# Fitting a nanobody to a DUF4180 protein

The surface our nanobody covered was a largely hydrophobic patch, formed by two helices and a loop on a DUF4180 domain-containing protein from Actinomycetes. None of these binders was made or tested; every structure and binding effect was predicted.

The target sequence: MPDVIEDRAGVPVLVCDPAGPQVTTVQNALDLIGTAFLGAEVVAVPTSRLDERFFSLDTRFAGEIMQKFVNYHLRLAVVGDITPHLAASPALRALVHESNSANHVWFLPDLDALDDRLRKTT

The starting nanobody: QVQLVESGGGMVQPGGSLRLSCAASGFTLYDAWTSWVRRAPGKGPEWVSTIRPGSDITNYADSVKGRFTISRDNAKNTLYLQMNSLKPEDTALYYCAALDFSFEGIHWGQGTQVTVSS

The two are predicted to dock like this:
Amino acid sequence: MPDVIEDRAGVPVLVCDPAGPQVTTVQNALDLIGTAFLGAEVVAVPTSRLDERFFSLDTRFAGEIMQKFVNYHLRLAVVGDITPHLAASPALRALVHESNSANHVWFLPDLDALDDRLRKTT
Amino acid sequence: QVQLVESGGGMVQPGGSLRLSCAASGFTLYDAWTSWVRRAPGKGPEWVSTIRPGSDITNYADSVKGRFTISRDNAKNTLYLQMNSLKPEDTALYYCAALDFSFEGIHWGQGTQVTVSS
Repeated sequence: MPDVIEDRAGVPVLVCDPAGPQVTTVQNALDLIGTAFLGAEVVAVPTSRLDERFFSLDTRFAGEIMQKFVNYHLRLAVVGDITPHLAASPALRALVHESNSANHVWFLPDLDALDDRLRKTT
Repeated sequence: QVQLVESGGGMVQPGGSLRLSCAASGFTLYDAWTSWVRRAPGKGPEWVSTIRPGSDITNYADSVKGRFTISRDNAKNTLYLQMNSLKPEDTALYYCAALDFSFEGIHWGQGTQVTVSS
């Protein structure tokens, strides 16, 4: 399944293929931002495309990527089960809690949860 | 000074064709994500098409697939939108936009009006 822009709850979302290239560099994230450029308002990235660097907050990788999405006016939805990462990291639990209380970056279990979130923010 | 200037809009009858141009200065279009976006009366912006930097890879909104063709002339540093089989619902102000990560930010033209009516 390619990365495809589709309408979800009235919002154009770039739904990233779980089997697509890993996001392991800032350039990989910029390629997603460019792919979404003006065609999507939200980029949904499955956890299968993110590695331990993203969830390891001492690398600052997640923060740098999240800031790029904010700078280019794209909302980022990280979609999938992150329970093992949350169990291992109080700092990540705090980040996820804060992020989910805002409208820039969300950590959600699945695309249905994204749809529910999009309905609430419209 | 990054600048994008659209041209080629006008009034055309349904079924007609127009070619829009977007002349870029201050950066190289080939190195940027470049797009056409339109705003119809009473509606928000609607993405139309994008061409990927460093390639001829293109993508289109479903509403224009098969009718519109985005292209780039690198020697002229100009982006084009060939619009065929135009419909009244294609009536809009058409903008070009460019995203070049080395300059941080999105650059917009001022737009060119396309009106499709008899």

Residues were numbered sequentially along each chain, not by an antibody scheme. At the outset, binder Trp33 and Phe101 lay against the target helix around Gly34. Binder Ser35, Ala97, Leu99 and Ile106 surrounded Phe37 in the target's loop, while framework residues Val37, Trp47 and Trp108 met target Leu38. Each step made replacements in the working design, the best nanobody so far.

## 1. Trp33 to Ser and Leu99 to Ile

In silico, affinity declined with Trp33 to Ser and Leu99 to Ile. In CDR1, Trp33 had covered target Asp31, Gly34, Thr35 and Phe37, and in CDR3, Leu99 had also touched Phe37. The variant had no reliable pose. Serine perhaps left too much helix uncovered, though either replacement could have been responsible.

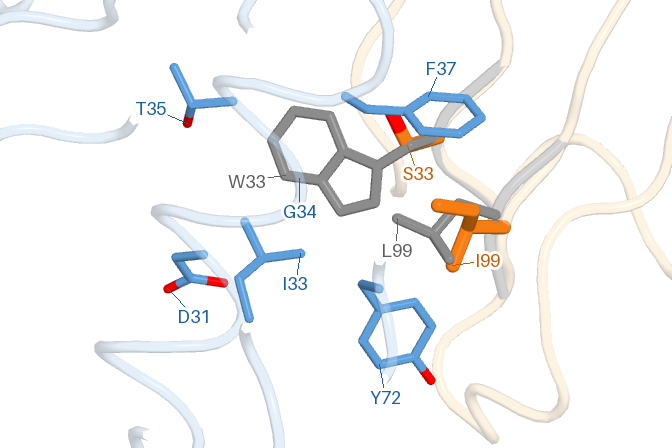
Trp33 to Ser and Leu99 to Ile, overlaid on the earlier pose, with old side chains gray, new ones orange and target residues, including Asp31 and Phe37, blue. The close-ups each come from a single predicted structure, whose polar contacts are dashed; the text counts only contacts that most of the models share.

## 2. Trp33 to His and Phe101 to Leu

The variant with Trp33 to His and Phe101 to Leu looked like a worse binder in the model. Phe101, in CDR3, had rested on target Leu30, Ile33, Gly34 and Tyr72. Shrinking both helix-facing aromatics plausibly cost packing, but the new arrangement was uncertain.

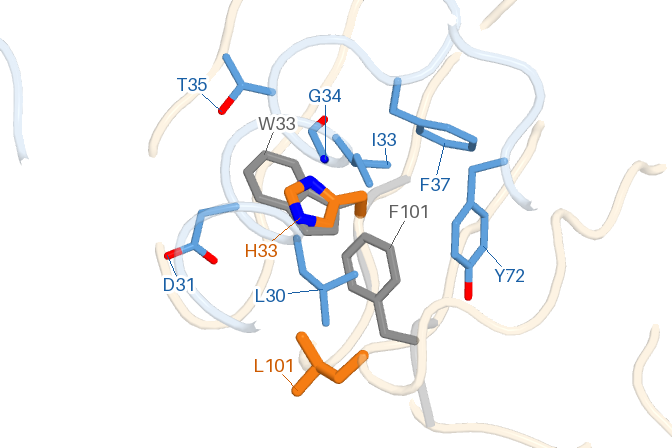
Trp33 to His and Phe101 to Leu, overlaid near target Leu30, Gly34 and Tyr72.

## 3. Arg52 to Lys and Glu104 to Trp

Modelling Arg52 to Lys with Glu104 to Trp suggested poorer binding. Arg52 in CDR2 had only grazed target Thr35, as Glu104 in CDR3 had target Tyr72. With no dependable new pose, those faint contacts explained little.

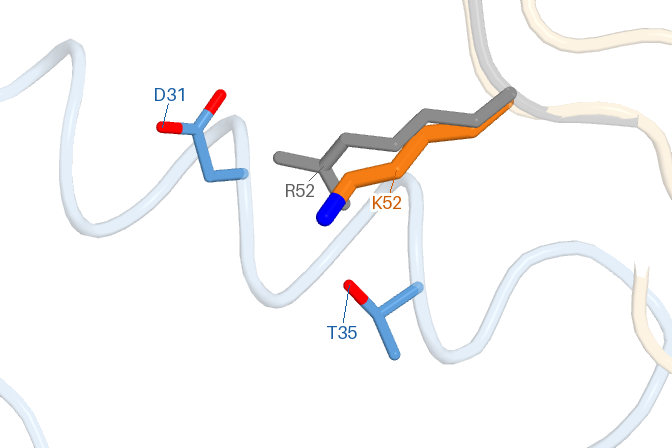
Arg52 to Lys, overlaid near target Asp31 and Thr35.

## 4. Pro53 to Ala

Relative to the working design, Pro53 to Ala was predicted to disfavor complex formation. This CDR2 proline had made no lasting target contact, and the variant could not be placed reliably. Its rigid ring may have helped shape the loop.

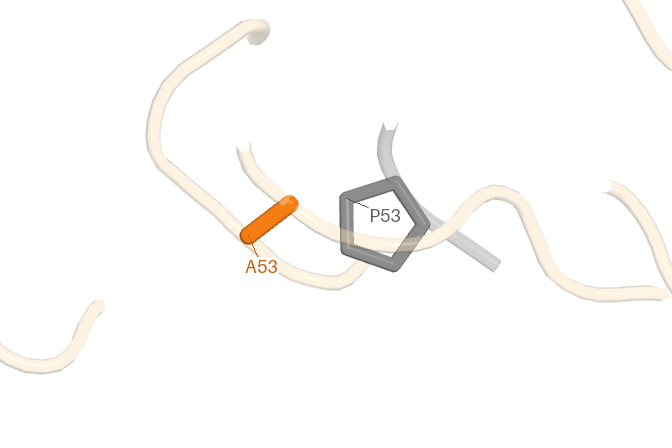
Pro53 to Ala, with no target residue close enough to draw.

## 5. Ile106 to Trp

Ile106 to Trp, within CDR3, disfavored predicted binding. Isoleucine had sat against target Phe37, whereas tryptophan yielded no convincing complex. The larger side chain probably crowded that site.

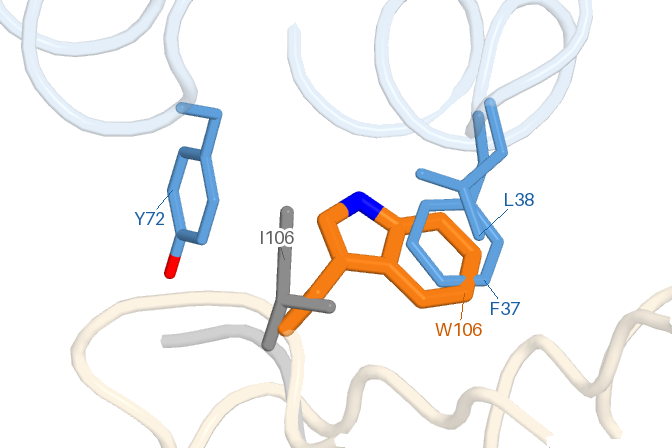
Ile106 to Trp, overlaid near target Phe37, Leu38 and Tyr72.

## 6. Arg52 to Lys and Leu99 to Ile

Computed affinity fell with Arg52 to Lys and Leu99 to Ile, so the starting nanobody remained the working design. The original residues had brushed target Thr35 and pressed on Phe37, respectively; the new contacts were unresolved. Charge and hydrophobicity were preserved, suggesting that shape mattered at one or both positions.

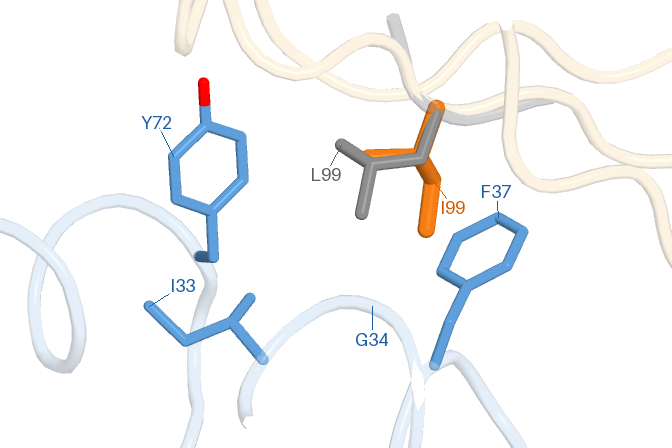
Leu99 to Ile, overlaid near target Phe37 and Tyr72.

## 7. Leu29 to Phe and Trp33 to Tyr

With Leu29 to Phe and Trp33 to Tyr, the modelled variant looked like a far better binder and became the working design. Position 29 in CDR1 had no steady contact before or after. Tyr33 still lay against target Asp31, Gly34 and Phe37, and now hydrogen-bonded to Asp31.

Hydrogen bonds to the target backbone also appeared, from binder Ser35 and Thr50 to Phe37, and from binder Asn59 to Ile5. Tyrosine, a smaller aromatic with a hydroxyl suited to aspartate, may have let the whole face settle, although neither replacement was tried alone.

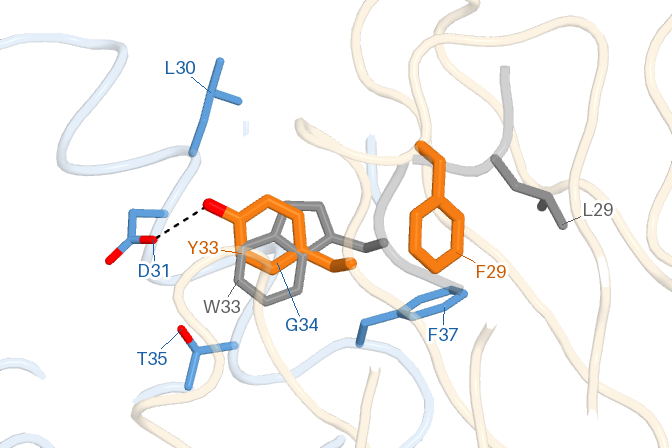
Trp33 to Tyr and Leu29 to Phe, with target Asp31, Gly34 and Phe37.

## 8. Pro53 to Ala and Gly105 to Ala

Calculations on Pro53 to Ala with Gly105 to Ala, in CDR3, suggested poorer binding. Neither position engaged the target before or after, yet binder Tyr33 lost its packing against target Phe37, and binder Asn59 its hydrogen bond to target Ile5. Step 4 made the proline's removal the likelier cause.

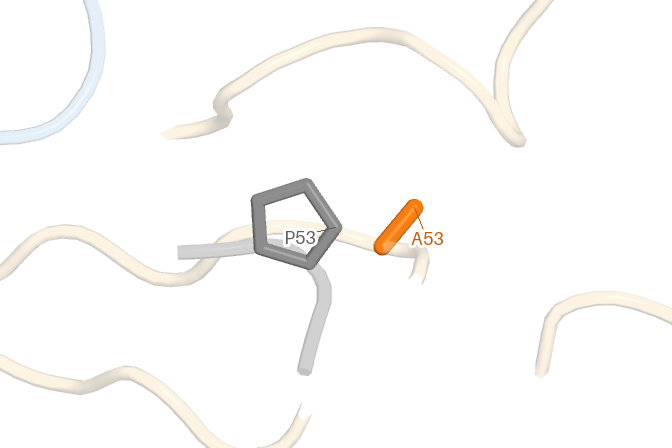
Pro53 to Ala, with no target residue nearby.

## 9. Ser35 to Phe and Ile57 to Leu

Ser35 to Phe with Ile57 to Leu seemed, in the model, to strongly disfavor complex formation. Ser35 in CDR1 had touched target Phe37 and hydrogen-bonded to its backbone, while Ile57 in CDR2 had merely skimmed target Asp3 and Thr35. No trustworthy pose emerged. Phenylalanine lacked serine's hydroxyl and was probably too bulky.

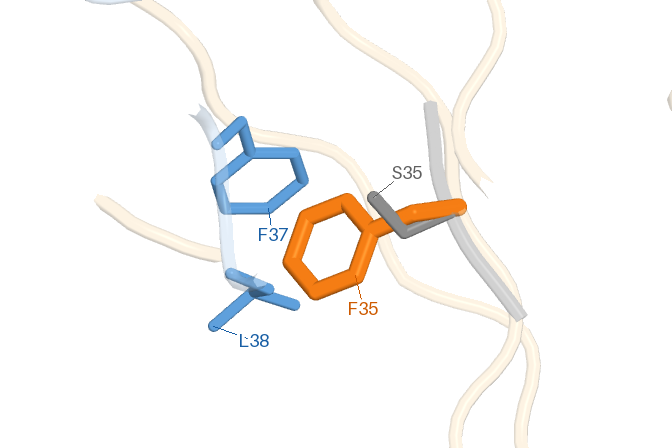
Ser35 to Phe, overlaid near target Phe37 and Leu38.

## 10. Ser35 to Met and Asn59 to Phe

Ser35 to Met and Asn59 to Phe, within the binding face, strongly disfavored predicted binding. Neither new side chain could reproduce the hydrogen bonds to the target backbone, at Phe37 and Ile5 respectively. That loss, or the added bulk, may explain why the variant had no clear placement.

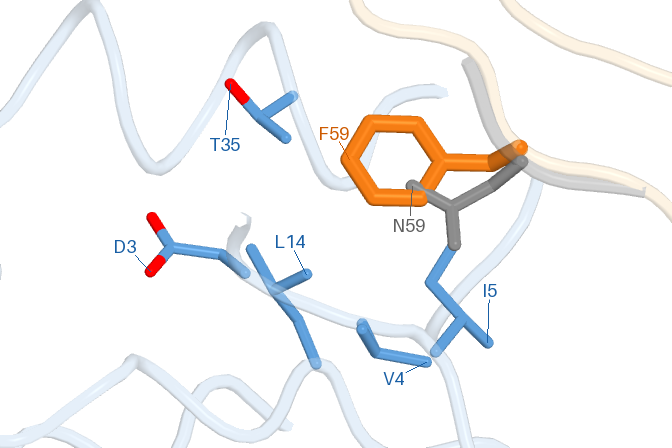
Asn59 to Phe, overlaid near target Asp3, Val4 and Ile5.

## 11. Phe103 to Glu and Gly105 to Ala

In silico, affinity improved with Phe103 to Glu and Gly105 to Ala, and both were carried forward. Neither CDR3 position held a target contact before or after, and binder Tyr33 lost its packing against target Phe37, so these contacts did not explain the gain. Glutamate may have suited the solvent better, or alanine may have steadied the loop.

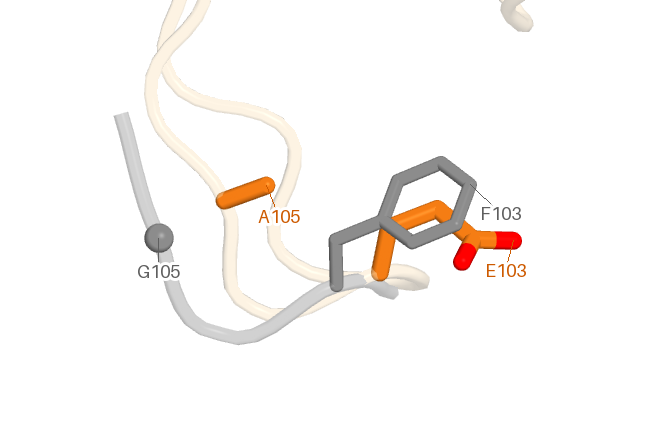
Phe103 to Glu and Gly105 to Ala, with no target residue in drawing range.

## 12. Ile57 to Leu and Asn59 to Ser

The variant with Ile57 to Leu and Asn59 to Ser looked like a worse binder in the prediction. Asn59, in CDR2, had lain against target Val4 and Ile5 and hydrogen-bonded to the backbone of Asp3 and Ile5. Neither new residue kept a steady contact; serine was perhaps too short. Binder Val37 gained packing against target Leu38, but binder Ser35 lost its hydrogen bond to target Phe37, and binder Arg52 lost the salt bridge it had by then formed with target Asp31.

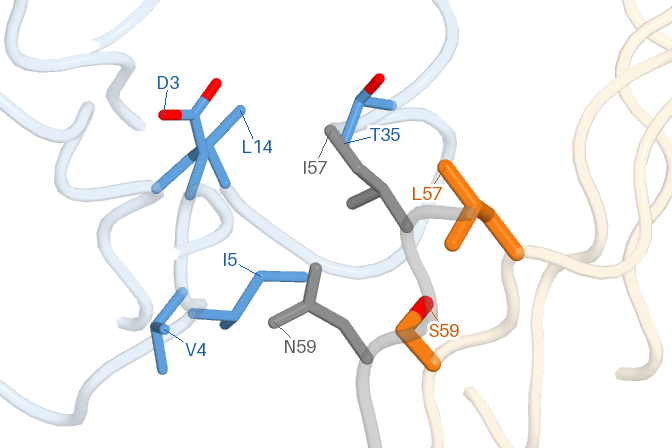
Asn59 to Ser and Ile57 to Leu, with target Asp3, Val4 and Ile5.

## 13. Tyr33 to Asn and Arg52 to Asn

Modelling Tyr33 to Asn with Arg52 to Asn suggested far poorer binding. Both original residues had engaged target Asp31, by hydrogen bond and salt bridge respectively. The new pose was uncertain, but asparagine probably lacked the reach and flat surface that tyrosine had offered the helix.

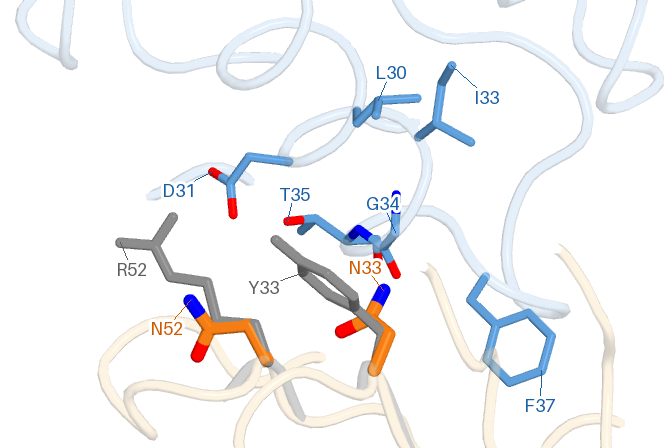
Tyr33 to Asn and Arg52 to Asn, overlaid near target Asp31 and Gly34.

## 14. Leu99 to Trp and Phe101 to Tyr

Relative to the working design, Leu99 to Trp with Phe101 to Tyr was predicted to sharply disfavor complex formation. Leu99 had spanned target Phe37 and Tyr72, while Phe101 had covered the neighboring hydrophobic patch. The variant found no convincing fit. Extra bulk or a buried hydroxyl could have been the cause.

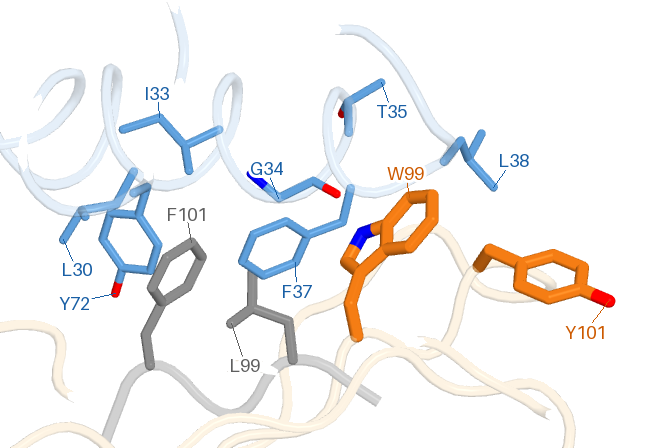
Leu99 to Trp and Phe101 to Tyr, with target Ile33, Phe37 and Tyr72.

## 15. Ile106 to Phe

Ile106 to Phe, within CDR3, greatly disfavored computed binding. The ring kept contact with target Phe37 and added Leu38. However, binder Ser35 and Thr50 lost their hydrogen bonds to the target's Phe37 backbone, and Ser35 also lost its packing there. As with tryptophan, bulk seemed the problem, perhaps nudging the target loop from its seat.

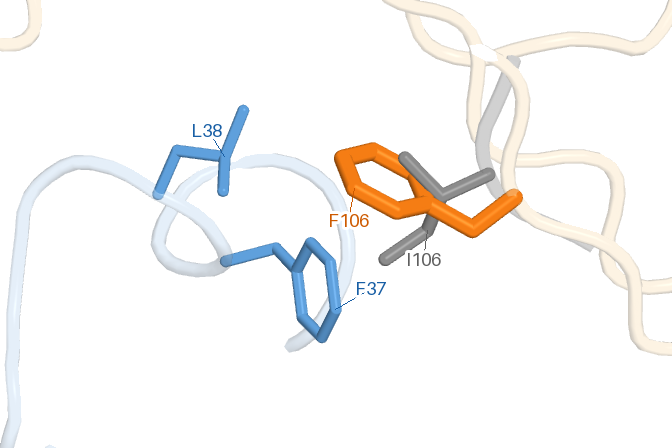
Ile106 to Phe, with target Phe37 and Leu38.

## 16. Arg52 to Ser

Computed affinity rose with Arg52 to Ser, which entered the working design. Serine made no steady target contact, so the salt bridge to target Asp31 disappeared, as did hydrogen bonds from binder Ser35 and Asn59 to target Phe37 and Asp3. Binder Tyr33, meanwhile, gained packing against target Thr35. Removing the long arginine may have given that ring room. Lysine and asparagine had appeared here only alongside other replacements, leaving their own effects unknown.

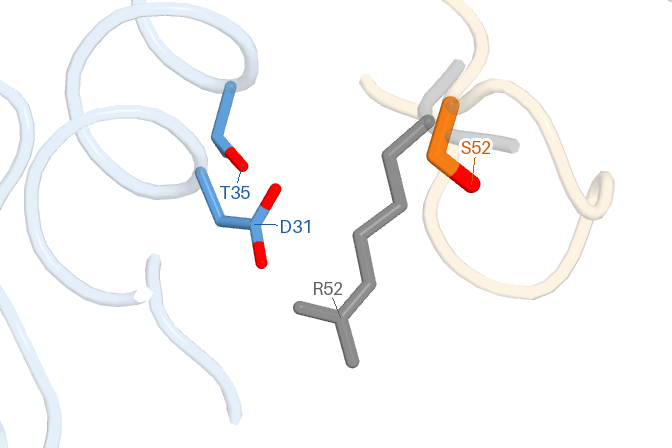
Arg52 to Ser, with target Asp31 and Thr35.

## 17. Tyr33 to Asn and Thr34 to Trp

With Tyr33 to Asn and Thr34 to Trp, the modelled variant looked like a far worse binder. Tyr33 had covered target Asp31, Gly34 and Thr35, while its CDR1 neighbor Thr34 had scarcely reached target Phe37. No reliable complex emerged. Losing tyrosine's ring and hydrogen bond was again a plausible cause, though tryptophan might also have distorted the loop.

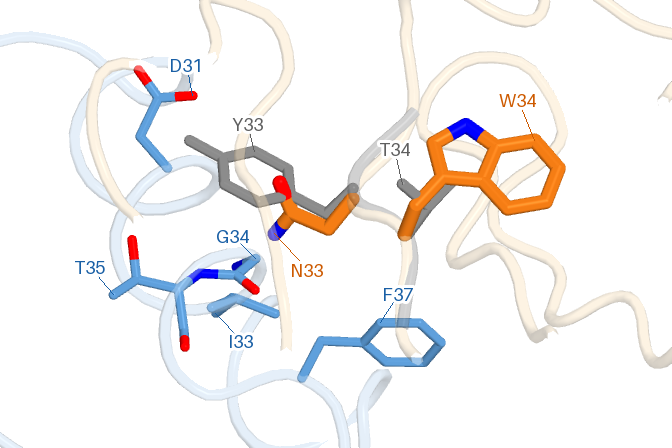
Tyr33 to Asn and Thr34 to Trp, overlaid near target Asp31, Gly34 and Phe37.

## What this target wanted

The best design came from step 16 and was predicted to bind far better than the start. It carried Leu29 to Phe, Trp33 to Tyr, Arg52 to Ser, Phe103 to Glu and Gly105 to Ala, and its interface was modelled with confidence.

The final nanobody: QVQLVESGGGMVQPGGSLRLSCAASGFTFYDAYTSWVRRAPGKGPEWVSTISPGSDITNYADSVKGRFTISRDNAKNTLYLQMNSLKPEDTALYYCAALDFSEEAIHWGQGTQVTVSS

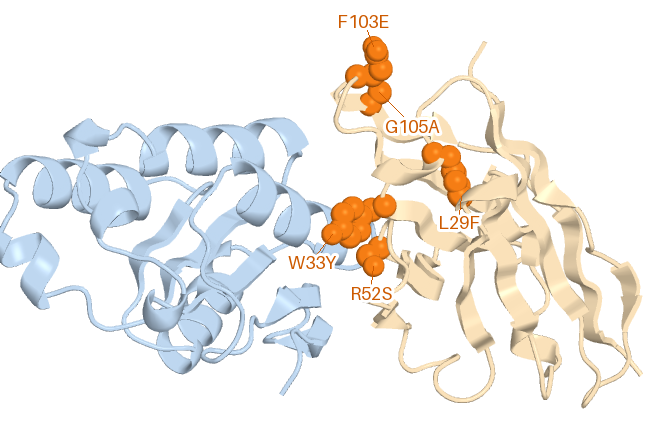
The final complex, with the target pale blue, the binder pale orange and the replaced side chains as orange spheres.

Along the target's helices, the predictions favored two binder aromatics: Tyr33, hydrogen-bonding to target Asp31, and Phe101, covering target Leu30, Ile33, Gly34 and Tyr72. Binder Glu104 added a salt bridge to target Lys68.

Around target Phe37, they favored small or aliphatic side chains: binder Ser35, Ala97, Leu99 and Ile106, with Thr50 bonding to the target backbone. Framework Trp47 and Trp108 covered target Leu38, and binder Asn59 met target Ile5. Away from direct contact, they preferred serine at binder position 52 and proline at 53.

The designs to avoid, by these predictions, were those that put a small side chain at binder position 33 or crowded target Phe37 with bulk at binder positions 35, 99 or 106, although only position 106 was examined alone.